A small helical binder faces a mixed chemical problem at this site on chorismate–pyruvate lyase from Cardiobacterium. Nonpolar side chains lie among charged residues and exposed backbone groups, and covering any of them means displacing water. All effects on binding described here, like the structures behind them, are predicted by computation and have not been measured.

Target sequence: MTPAESHRILQHPDWHDACILPPSAVRDWLLHEGSLTRKLQQHCTRLDVTIAHEGWTSDDHWLREVWLNGDGIPWIYAQTRIPRATLSHAAAPLQNSGNRPIGLWLYAQQPTRLNLRWRYDSTSDSYARQTVLALDGYPLDIREHFLPGFPYPAD

Starting binder sequence: NEELTEEEKEKELKDLAEVVGAYIKLVKSSAENFKKAVKNGGEGVESALKKLIKIIIFLLIEIIKIIIILLQ

The two are predicted to dock like this:
């Protein structure tokens, strides 16, 4: 799965609010409260981060895009968009994250979840989720594309 | 000390305007979800309304920060 395919899936305008339940096989993952990184770590021996892109966008957000790989298999393409105001006031450490997963740091800040949405993409037969977190009132957007190799719990 | 220089006020107001803009987008999206829940026979209406109210409260807090700066 290329970054371009994940961008198509994550930038799609139509999402279901979390009050509309996804299929039971994917529900525990798509609607997981708390750190997705911590949940992933519980399902593999080694969780690795590969950086696809990191930098400022033309609309003044810090953009970080990574693969989260479970035991060498790409499981999630994660996109984090942080407004400049959020980065400077509440999330400056995320700018220097390197190849470390940022989800553990984020949830240690005790953020407020303001929304949770999900979608199914029929072309790729894959799911994605989107959330906005507030850190001391400063919002950021996280989107996660669950890649085709993702080990949903039906096993 | 809550006194800011004029340059510090301008920078902080610009940052808060960005944050307010982000919350306005969230309010619009949340209001659409609430409207859909009402139209579709009411399952999740209370949950959708609670989410909408929560986001509005966050927006109001950021507006209050702006007002505090303007009154300095």
């Amino acid at each position: 799965m290329t970054p371009a395919e994940s961008h198509r899936i994550l930038q799609h305008p139509d999402w279901h609010d979390a009050c509309i339940l996804p299929p039971s096989a994917v529900r525990d993952w798509l609607l997981h409260e708390g750190s997705l990184t911590r949940k992933l770590q519980q399902h593999c021996t080694r969780l690795d981060v590969t950086i696809a892109h990191e930098g400022w966008t033309s609309d003044d957000h810090w953009l970080r895009e990574v693969w989260l790989n479970g035991d060498g298999i790409p499981w999630i393409y994660a996109q984090t968009r942080i407004p400049r105001a959020t980065l400077s006031h509440a999330a400056a450490p995320l700018q220097n994250s390197g190849n470390r997963p940022i989800g553990l740091w984020l949830y240690a800040q005790q953020p407020t979840r303001l929304n949770l949405r999900w979608r199914y993409d029929s072309t790729s037969d894959s799911y994605a989720r989107q959330t906005v977190l507030a850190l001391d009132g400063y919002p950021l957007d996280i989107r996660e594309h669950f890649l085709p190799g993702f080990p949903y719990p039906a096993d | 000390n809550e006194e800011l220089t004029e340059e510090e006020k301008e920078k902080e107001l610009k940052d808060l305007a960005e944050v307010v803009g982000a919350y306005i987008k969230l309010v619009k999206s949340s209001a659409e979800n609430f409207k859909k829940a009402v139209k579709n026979g009411g399952e999740g209406v209370e949950s959708a309304l609670k989410k909408l109210i929560k986001i509005i409260i966050f927006l109001l807090i950021e507006i209050i920060k702006i007002i505090i700066i303007l009154l300095q």

The binder presents two helices. On the first, Glu12 and Asp15 hydrogen-bond to target His89, and Glu18 lies against target Pro83. Binder Val19, Tyr23 and Leu26 cover a patch that includes target Leu114, Val132, Tyr138 and Pro139. From the second helix, Phe58 reaches target Thr112, Leu114 and Ala134, while Lys51 forms a salt bridge with target Asp17. Each candidate is made from the best design so far, initially this one, and compared with it.

## Candidate 1: D15M/E18F/L26I

With D15M/E18F/L26I, predicted binding is greatly reduced. Binder Asp15 donates or accepts a hydrogen bond at target His89, and Glu18 bonds to the backbone of target Ala85; methionine and phenylalanine are ill equipped for these polar roles. L26I also reshapes a side chain touching target Leu114 and Val132. The candidate cannot be placed reliably on the target, so lost hydrogen bonding is only a possible cause.

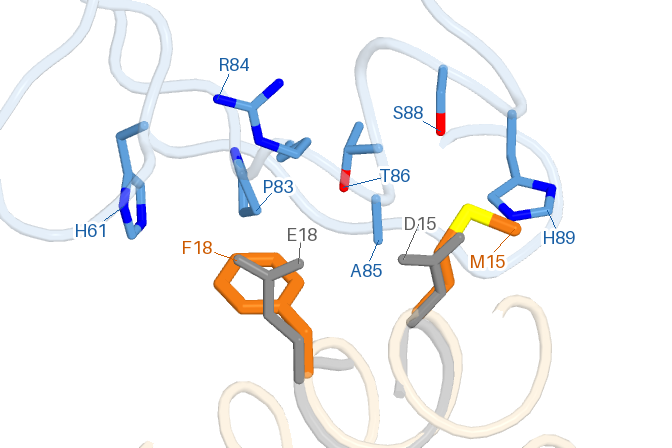
E18F and D15M near target Pro83, Ala85 and His89, with old side chains in gray, new ones in orange and target residues in blue. Each close-up shows one of several predicted models, with close polar atoms joined by dashes; a bond that most other predictions lack is treated as absent in the text.

## Candidate 2: V19A/E62D

V19A/E62D gives a much poorer predicted binder. Both side chains shorten: Val19 rests against target Tyr138 and Pro139, whereas Glu62 only grazes target Gly137. Losing the valine's nonpolar surface is a plausible cost, though the new complex is too uncertain to confirm it.

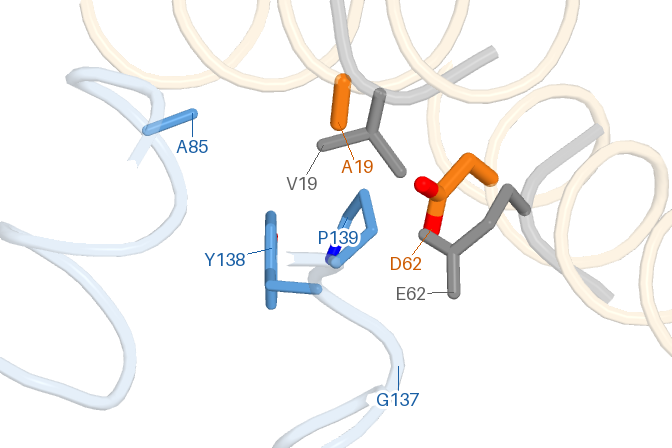
V19A and E62D beside target Gly137, Tyr138 and Pro139.

## Candidate 3: E18R/E62Y

After E18R/E62Y, the modelled interaction gets much weaker. Binder Glu18 sits near the like charge of target Asp60, which arginine could in principle attract. Arginine is also longer, however, and tyrosine adds bulk near target Gly137. No dependable binding arrangement emerges to show which replacement is responsible.

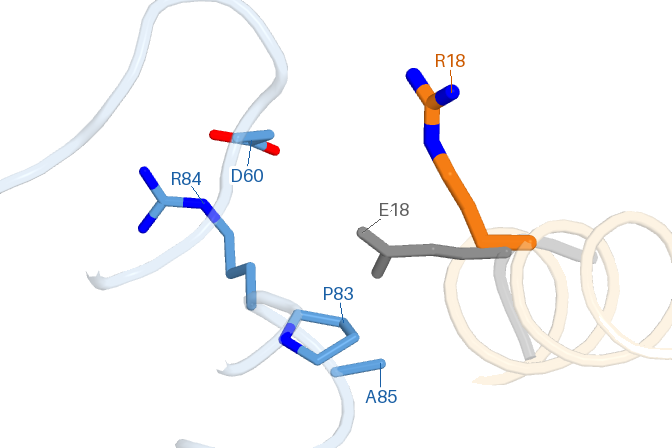
E18R with target Asp60, Pro83, Arg84 and Ala85.

## Candidate 4: E18Q/K51N

E18Q/K51N greatly improves predicted binding. Binder Gln18 keeps the contact with target Pro83 and hydrogen-bonds to the backbone of target Asp60 and Arg84 as well as Ala85. Glutamine has nearly the shape of glutamate, but its neutral amide both donates and accepts hydrogen bonds, which probably suits exposed backbone beside an acidic residue.

Binder Asn51 gives up the salt bridge to target Asp17 and merely brushes target Leu114. The contacts therefore point to position 18, although the two effects are not separated. Both replacements are carried forward in the best design so far.

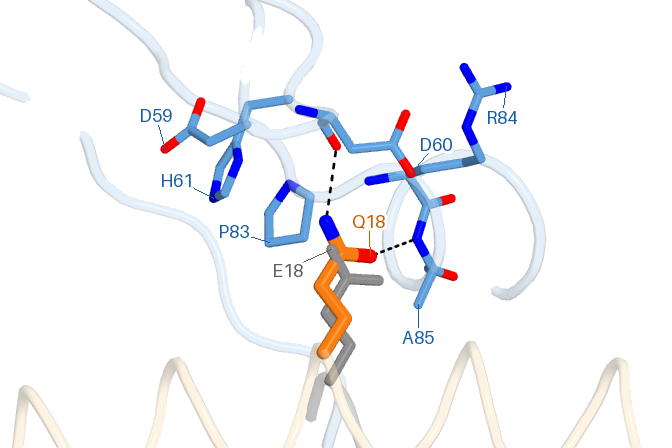
E18Q among target Asp60, Pro83, Arg84 and Ala85.

## Candidate 5: L26K/I55V/F58L

The L26K/I55V/F58L candidate is a far poorer predicted binder. All three original side chains meet target Leu114, Ile55 only lightly. Lysine brings a charge to this nonpolar patch, while valine and leucine offer less surface to cover it. Either effect could matter, but there is no trustworthy model of the new contacts.

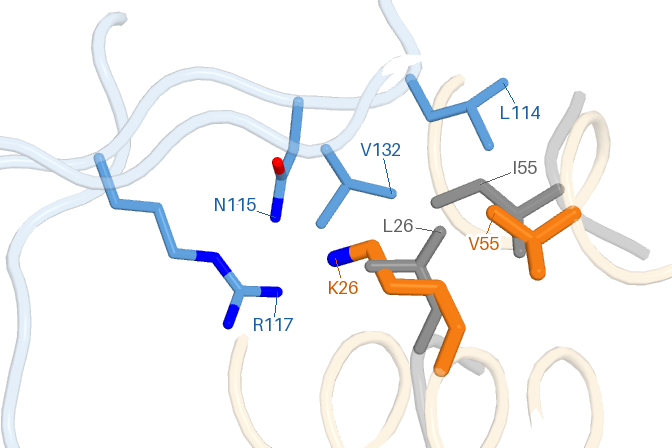
L26K and I55V near target Leu114 and Val132.

## Candidate 6: Q18I/K54W/F58I

Q18I/K54W/F58I sharply reduces predicted binding. Binder Ile18 touches target Ala85 but loses the glutamine's backbone hydrogen bonds. Trp54 trades a bond to the backbone of target Arg113 for contact with target Thr112 and Leu114, from which the smaller Ile58 largely withdraws. The new contacts, including a salt bridge from binder Lys36 to target Asp14, apparently cannot repay these losses.

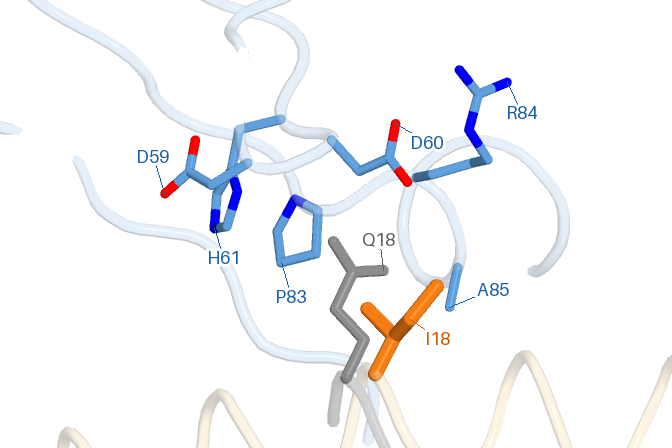
Q18I beside target Asp60, Pro83 and Ala85.

## Candidate 7: E12D/F58E/E62N

With E12D/F58E/E62N, the modelled interaction becomes far weaker. Binder Glu58 hydrogen-bonds to target Thr112, but abandons target Leu114 and brings negative charge close to target Asp136. Binder Asn62 gains a bond to the backbone of target Gly137, and Asp12 loses an already faint contact. Exchanging an aromatic contact for charge repulsion may outweigh the added hydrogen bonds.

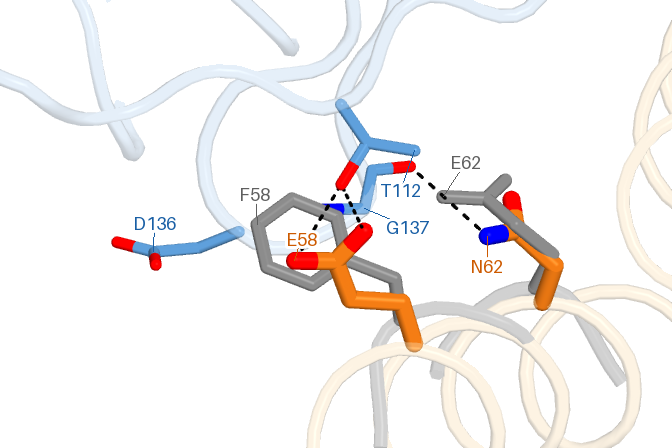
F58E and E62N with target Thr112, Asp136 and Gly137.

## Candidate 8: D15W/Q18D

D15W/Q18D yields a much poorer predicted binder, with no reliable placement on the target. Aspartate returns a negative charge to the position near target Asp60 and lacks glutamine's reach and donor group. Tryptophan meanwhile replaces a small hydrogen-bonding partner of target His89 with a large ring system. Both are plausible liabilities.

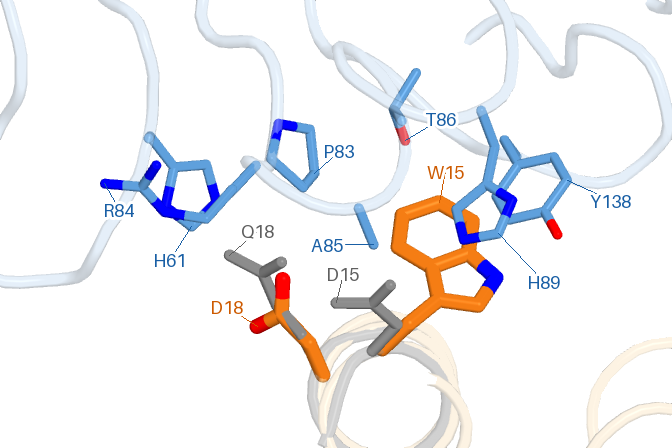
D15W and Q18D near target Pro83, Ala85 and His89.

## Candidate 9: E12T/A22F/F58I

E12T/A22F/F58I leaves predicted binding essentially unchanged. Whereas binder Ala22 scarcely reaches target Pro139, Phe22 lies against target Pro83, Val132, Pro139 and Leu140, and polar contacts appear elsewhere. Binder Ile58 keeps target Leu114 but loses Thr112, and binder Thr12 has no lasting partner. A gain at position 22 may be offsetting a loss at 58. None of these replacements is kept.

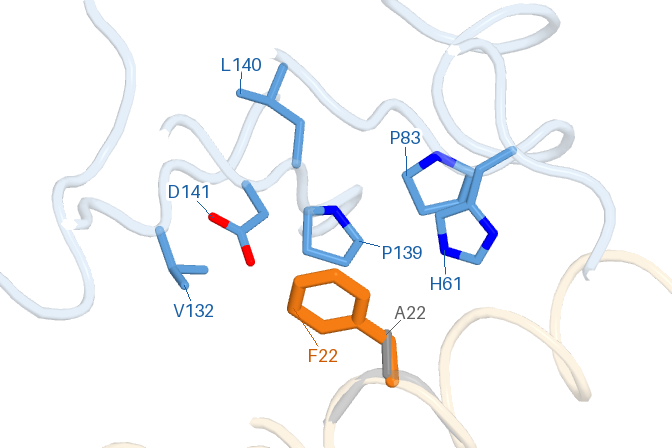
A22F among target Pro83, Val132, Pro139 and Leu140.

## Candidate 10: D15H/N51W/F58Y

Under D15H/N51W/F58Y, predicted binding is strongly reduced. Every side chain grows: one beside target Ala85 and His89, and two near target Leu114. Crowding is conceivable, but the binder's position is too uncertain for contacts to explain the result.

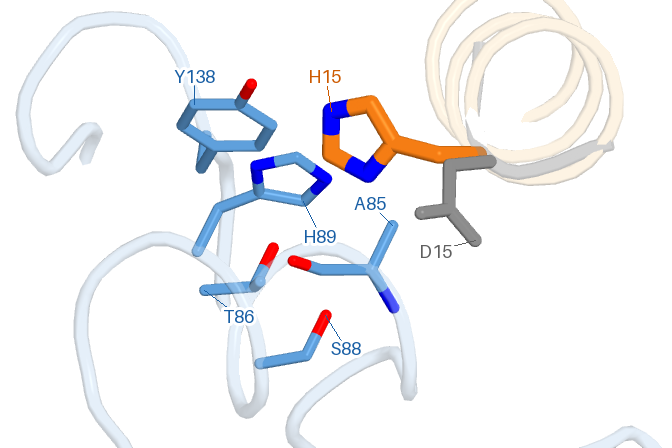
D15H beside target Ala85, Ser88 and His89.

## Candidate 11: A22L/L26Y/E62F

With A22L/L26Y/E62F, the modelled interaction gets stronger. Binder Leu22 spans target Pro83 and Pro139, which alanine does not. Tyr26 retains the leucine's contacts with target Leu114 and Val132 and extends to Pro139. On the binder's second helix, Phe62 settles against target Gly137 and Tyr138, where glutamate makes only glancing contact.

Fuller coverage of this largely nonpolar surface is the likely benefit, though no single replacement can take the credit. All three join Gln18 and Asn51 in the best design so far.

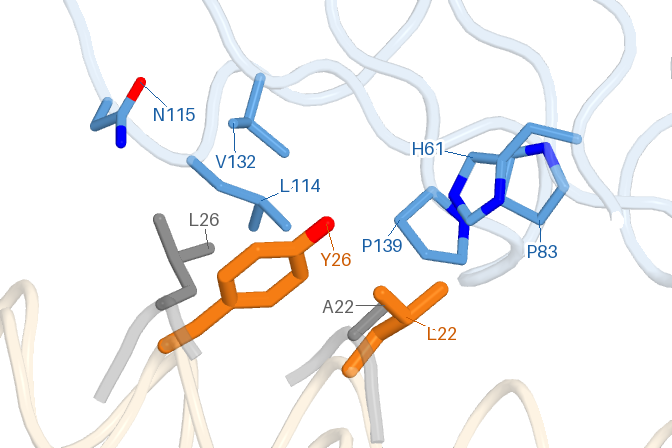
L26Y and A22L with target Pro83, Leu114, Val132 and Pro139.

## Candidate 12: E12M/Y23S

The E12M/Y23S candidate is a poorer predicted binder. Binder Tyr23 does two jobs, lying against target Leu114 and Pro139 while hydrogen-bonding to the backbone of target Gly137. Serine also has a hydroxyl but is apparently too short for either. Binder Met12 touches target His89 without the hydrogen bond that Glu12 makes in the best design so far. New contacts from the second helix do not make up the difference.

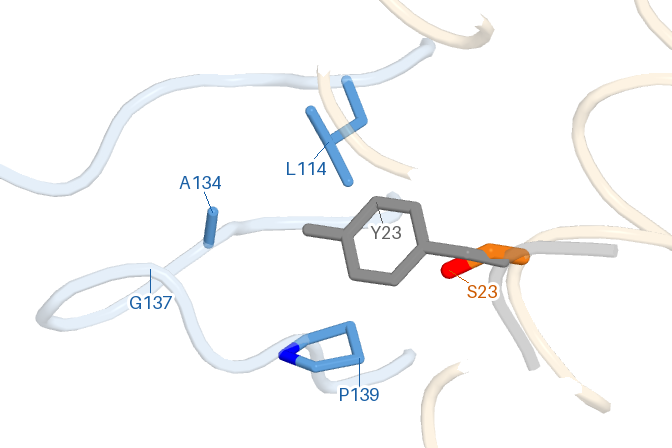
Y23S near target Leu114, Gly137 and Pro139.

## Candidate 13: Y26P/F58Y

Y26P/F58Y makes the modelled interaction much weaker. Binder Pro26 still meets target Leu114 and Val132 but loses Pro139, and binder Tyr58 retains only target Gly137. Proline lacks the backbone NH needed for helical hydrogen bonding, so it may distort the first helix. Consistent with this, the distant binder residues Glu12 and Gln18 lose their bonds to target His89 and Asp60, respectively.

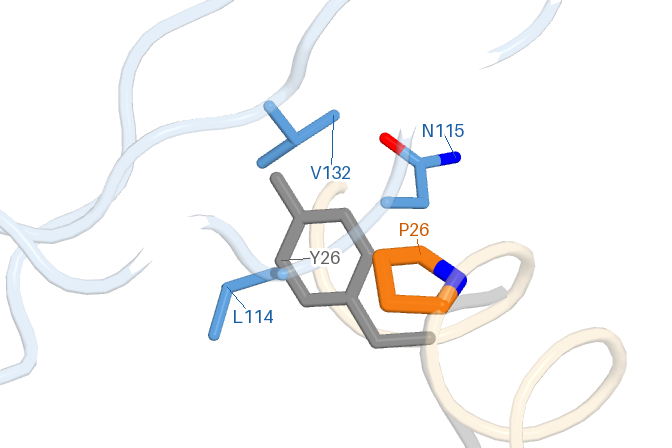
Y26P beside target Leu114, Asn115 and Val132.

## Candidate 14: E2K/S29Q/L71K

After E2K/S29Q/L71K, predicted binding is about the same. Binder positions 2 and 71 have no persistent target contact before or after. Gln29 exchanges the serine's hydrogen bond to target Arg117 for light contact with target Asn115 and Arg117, suggesting that this bond contributes little. The candidate is set aside.

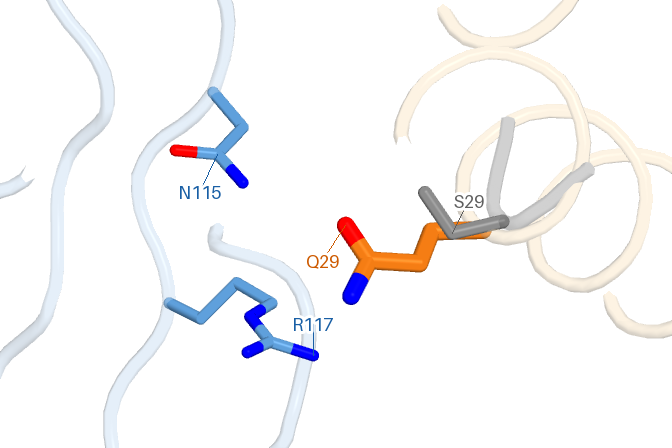
S29Q with target Asn115 and Arg117.

## Candidate 15: D15Y/S29H

D15Y/S29H makes no appreciable difference to predicted binding. Binder Tyr15 loses the hydrogen bond to target His89 but spreads along target Arg84, Ala85, Ser88 and His89, perhaps an even trade. Binder His29 gives up the bond to target Arg117, while binder Asn33 gains one to target Asp17. Neither replacement is retained.

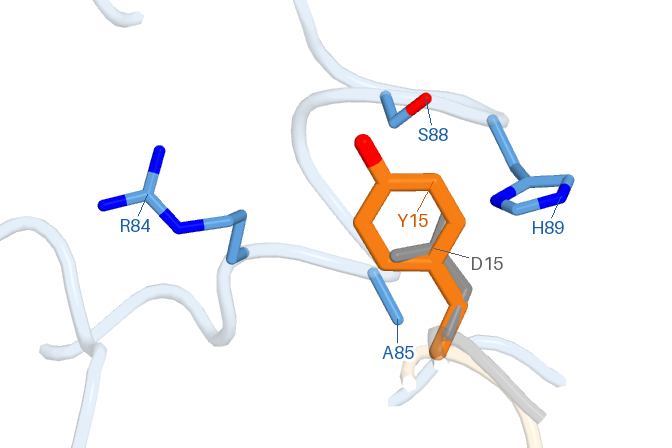
D15Y alongside target Arg84, Ala85, Ser88 and His89.

## Candidate 16: E12R/K14A

With E12R/K14A, the modelled interaction holds roughly steady. Binder Arg12 rests against target His89 in place of the glutamate's hydrogen bond, and position 14 engages the target in neither form. Tolerance of a charge reversal suggests that this end of the interface is permissive. The best design so far stays as it is.

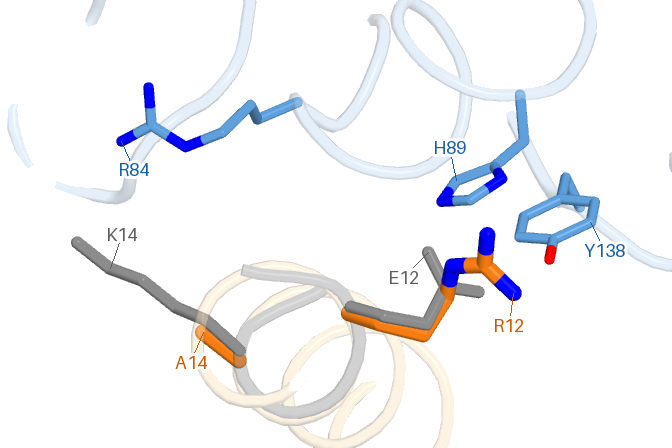
E12R and K14A with target Arg84, His89 and Tyr138.

## Candidate 17: D15N/I55S

D15N/I55S reduces predicted binding. Binder Asn15 touches target Arg84 and Ala85 but releases His89, and binder Ser55 loses a slight contact with target Leu114. Although unaltered, binder Gln18 also changes partners, losing target Pro83 and its backbone bonds to target Asp60 and Arg84 while gaining one to Asp59. Part of the cost may thus be indirect.

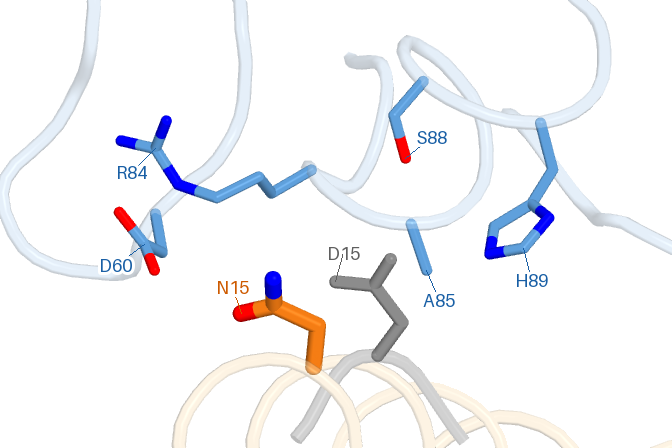
D15N near target Asp60, Arg84, Ala85 and His89.

## Candidate 18: L16F/Q18R/F58M

L16F/Q18R/F58M produces a poorer predicted binder. Binder Arg18 forms a salt bridge with target Asp60 and bonds to the backbone of target Asp59, but forfeits the glutamine's hydrogen bonds. Phe16 gains contact with target Ala85, His89 and Tyr138, while binder Asp15, Val19 and Leu22 each lose some packing, and Met58 no longer reaches target Gly137. An attractive charge pair seems insufficient to offset the disturbed fit.

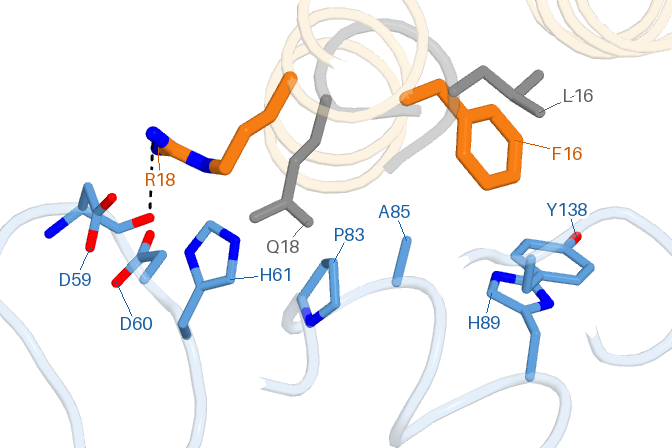
Q18R and L16F with target Asp59, Asp60, His89 and Tyr138.

## What the predictions favor

The best design overall is candidate 11, which carries E18Q/A22L/L26Y/K51N/E62F and is a far better predicted binder than the starting design, with a confidently modelled interface.

Its sequence is: NEELTEEEKEKELKDLAQVVGLYIKYVKSSAENFKKAVKNGGEGVESALKNLIKIIIFLLIFIIKIIIILLQ

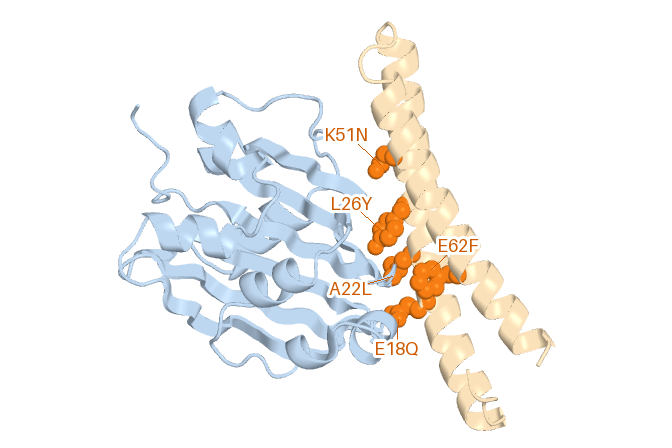
The whole complex, with the target in pale blue, the binder in pale orange and side chains that differ from the start as orange spheres.

The predictions favor a neutral polar anchor beside a broad nonpolar face. The anchor is binder Gln18, whose amide suits the backbone of target Asp60, Arg84 and Ala85. Designs with acidic, basic or hydrophobic residues there fare worse, although each also differs elsewhere.

The face consists of aliphatic side chains at binder positions 19 and 22 and aromatic ones at 23, 26, 58 and 62. Together they cover target Pro83, Leu114, Val132 and Gly137 through Pro139, while binder Tyr23 and Lys54 add hydrogen bonds to the target backbone. Binder positions 12 and 29 appear more forgiving, and position 15 accommodates aspartate or tyrosine, both of which reach target His89.

The predictions argue against shrinking the side chains of the nonpolar face, introducing charge at positions 26 or 58, and putting proline within the first helix. They also disfavor adding a salt bridge or hydrogen bond at the expense of the glutamine anchor or the aromatic contacts.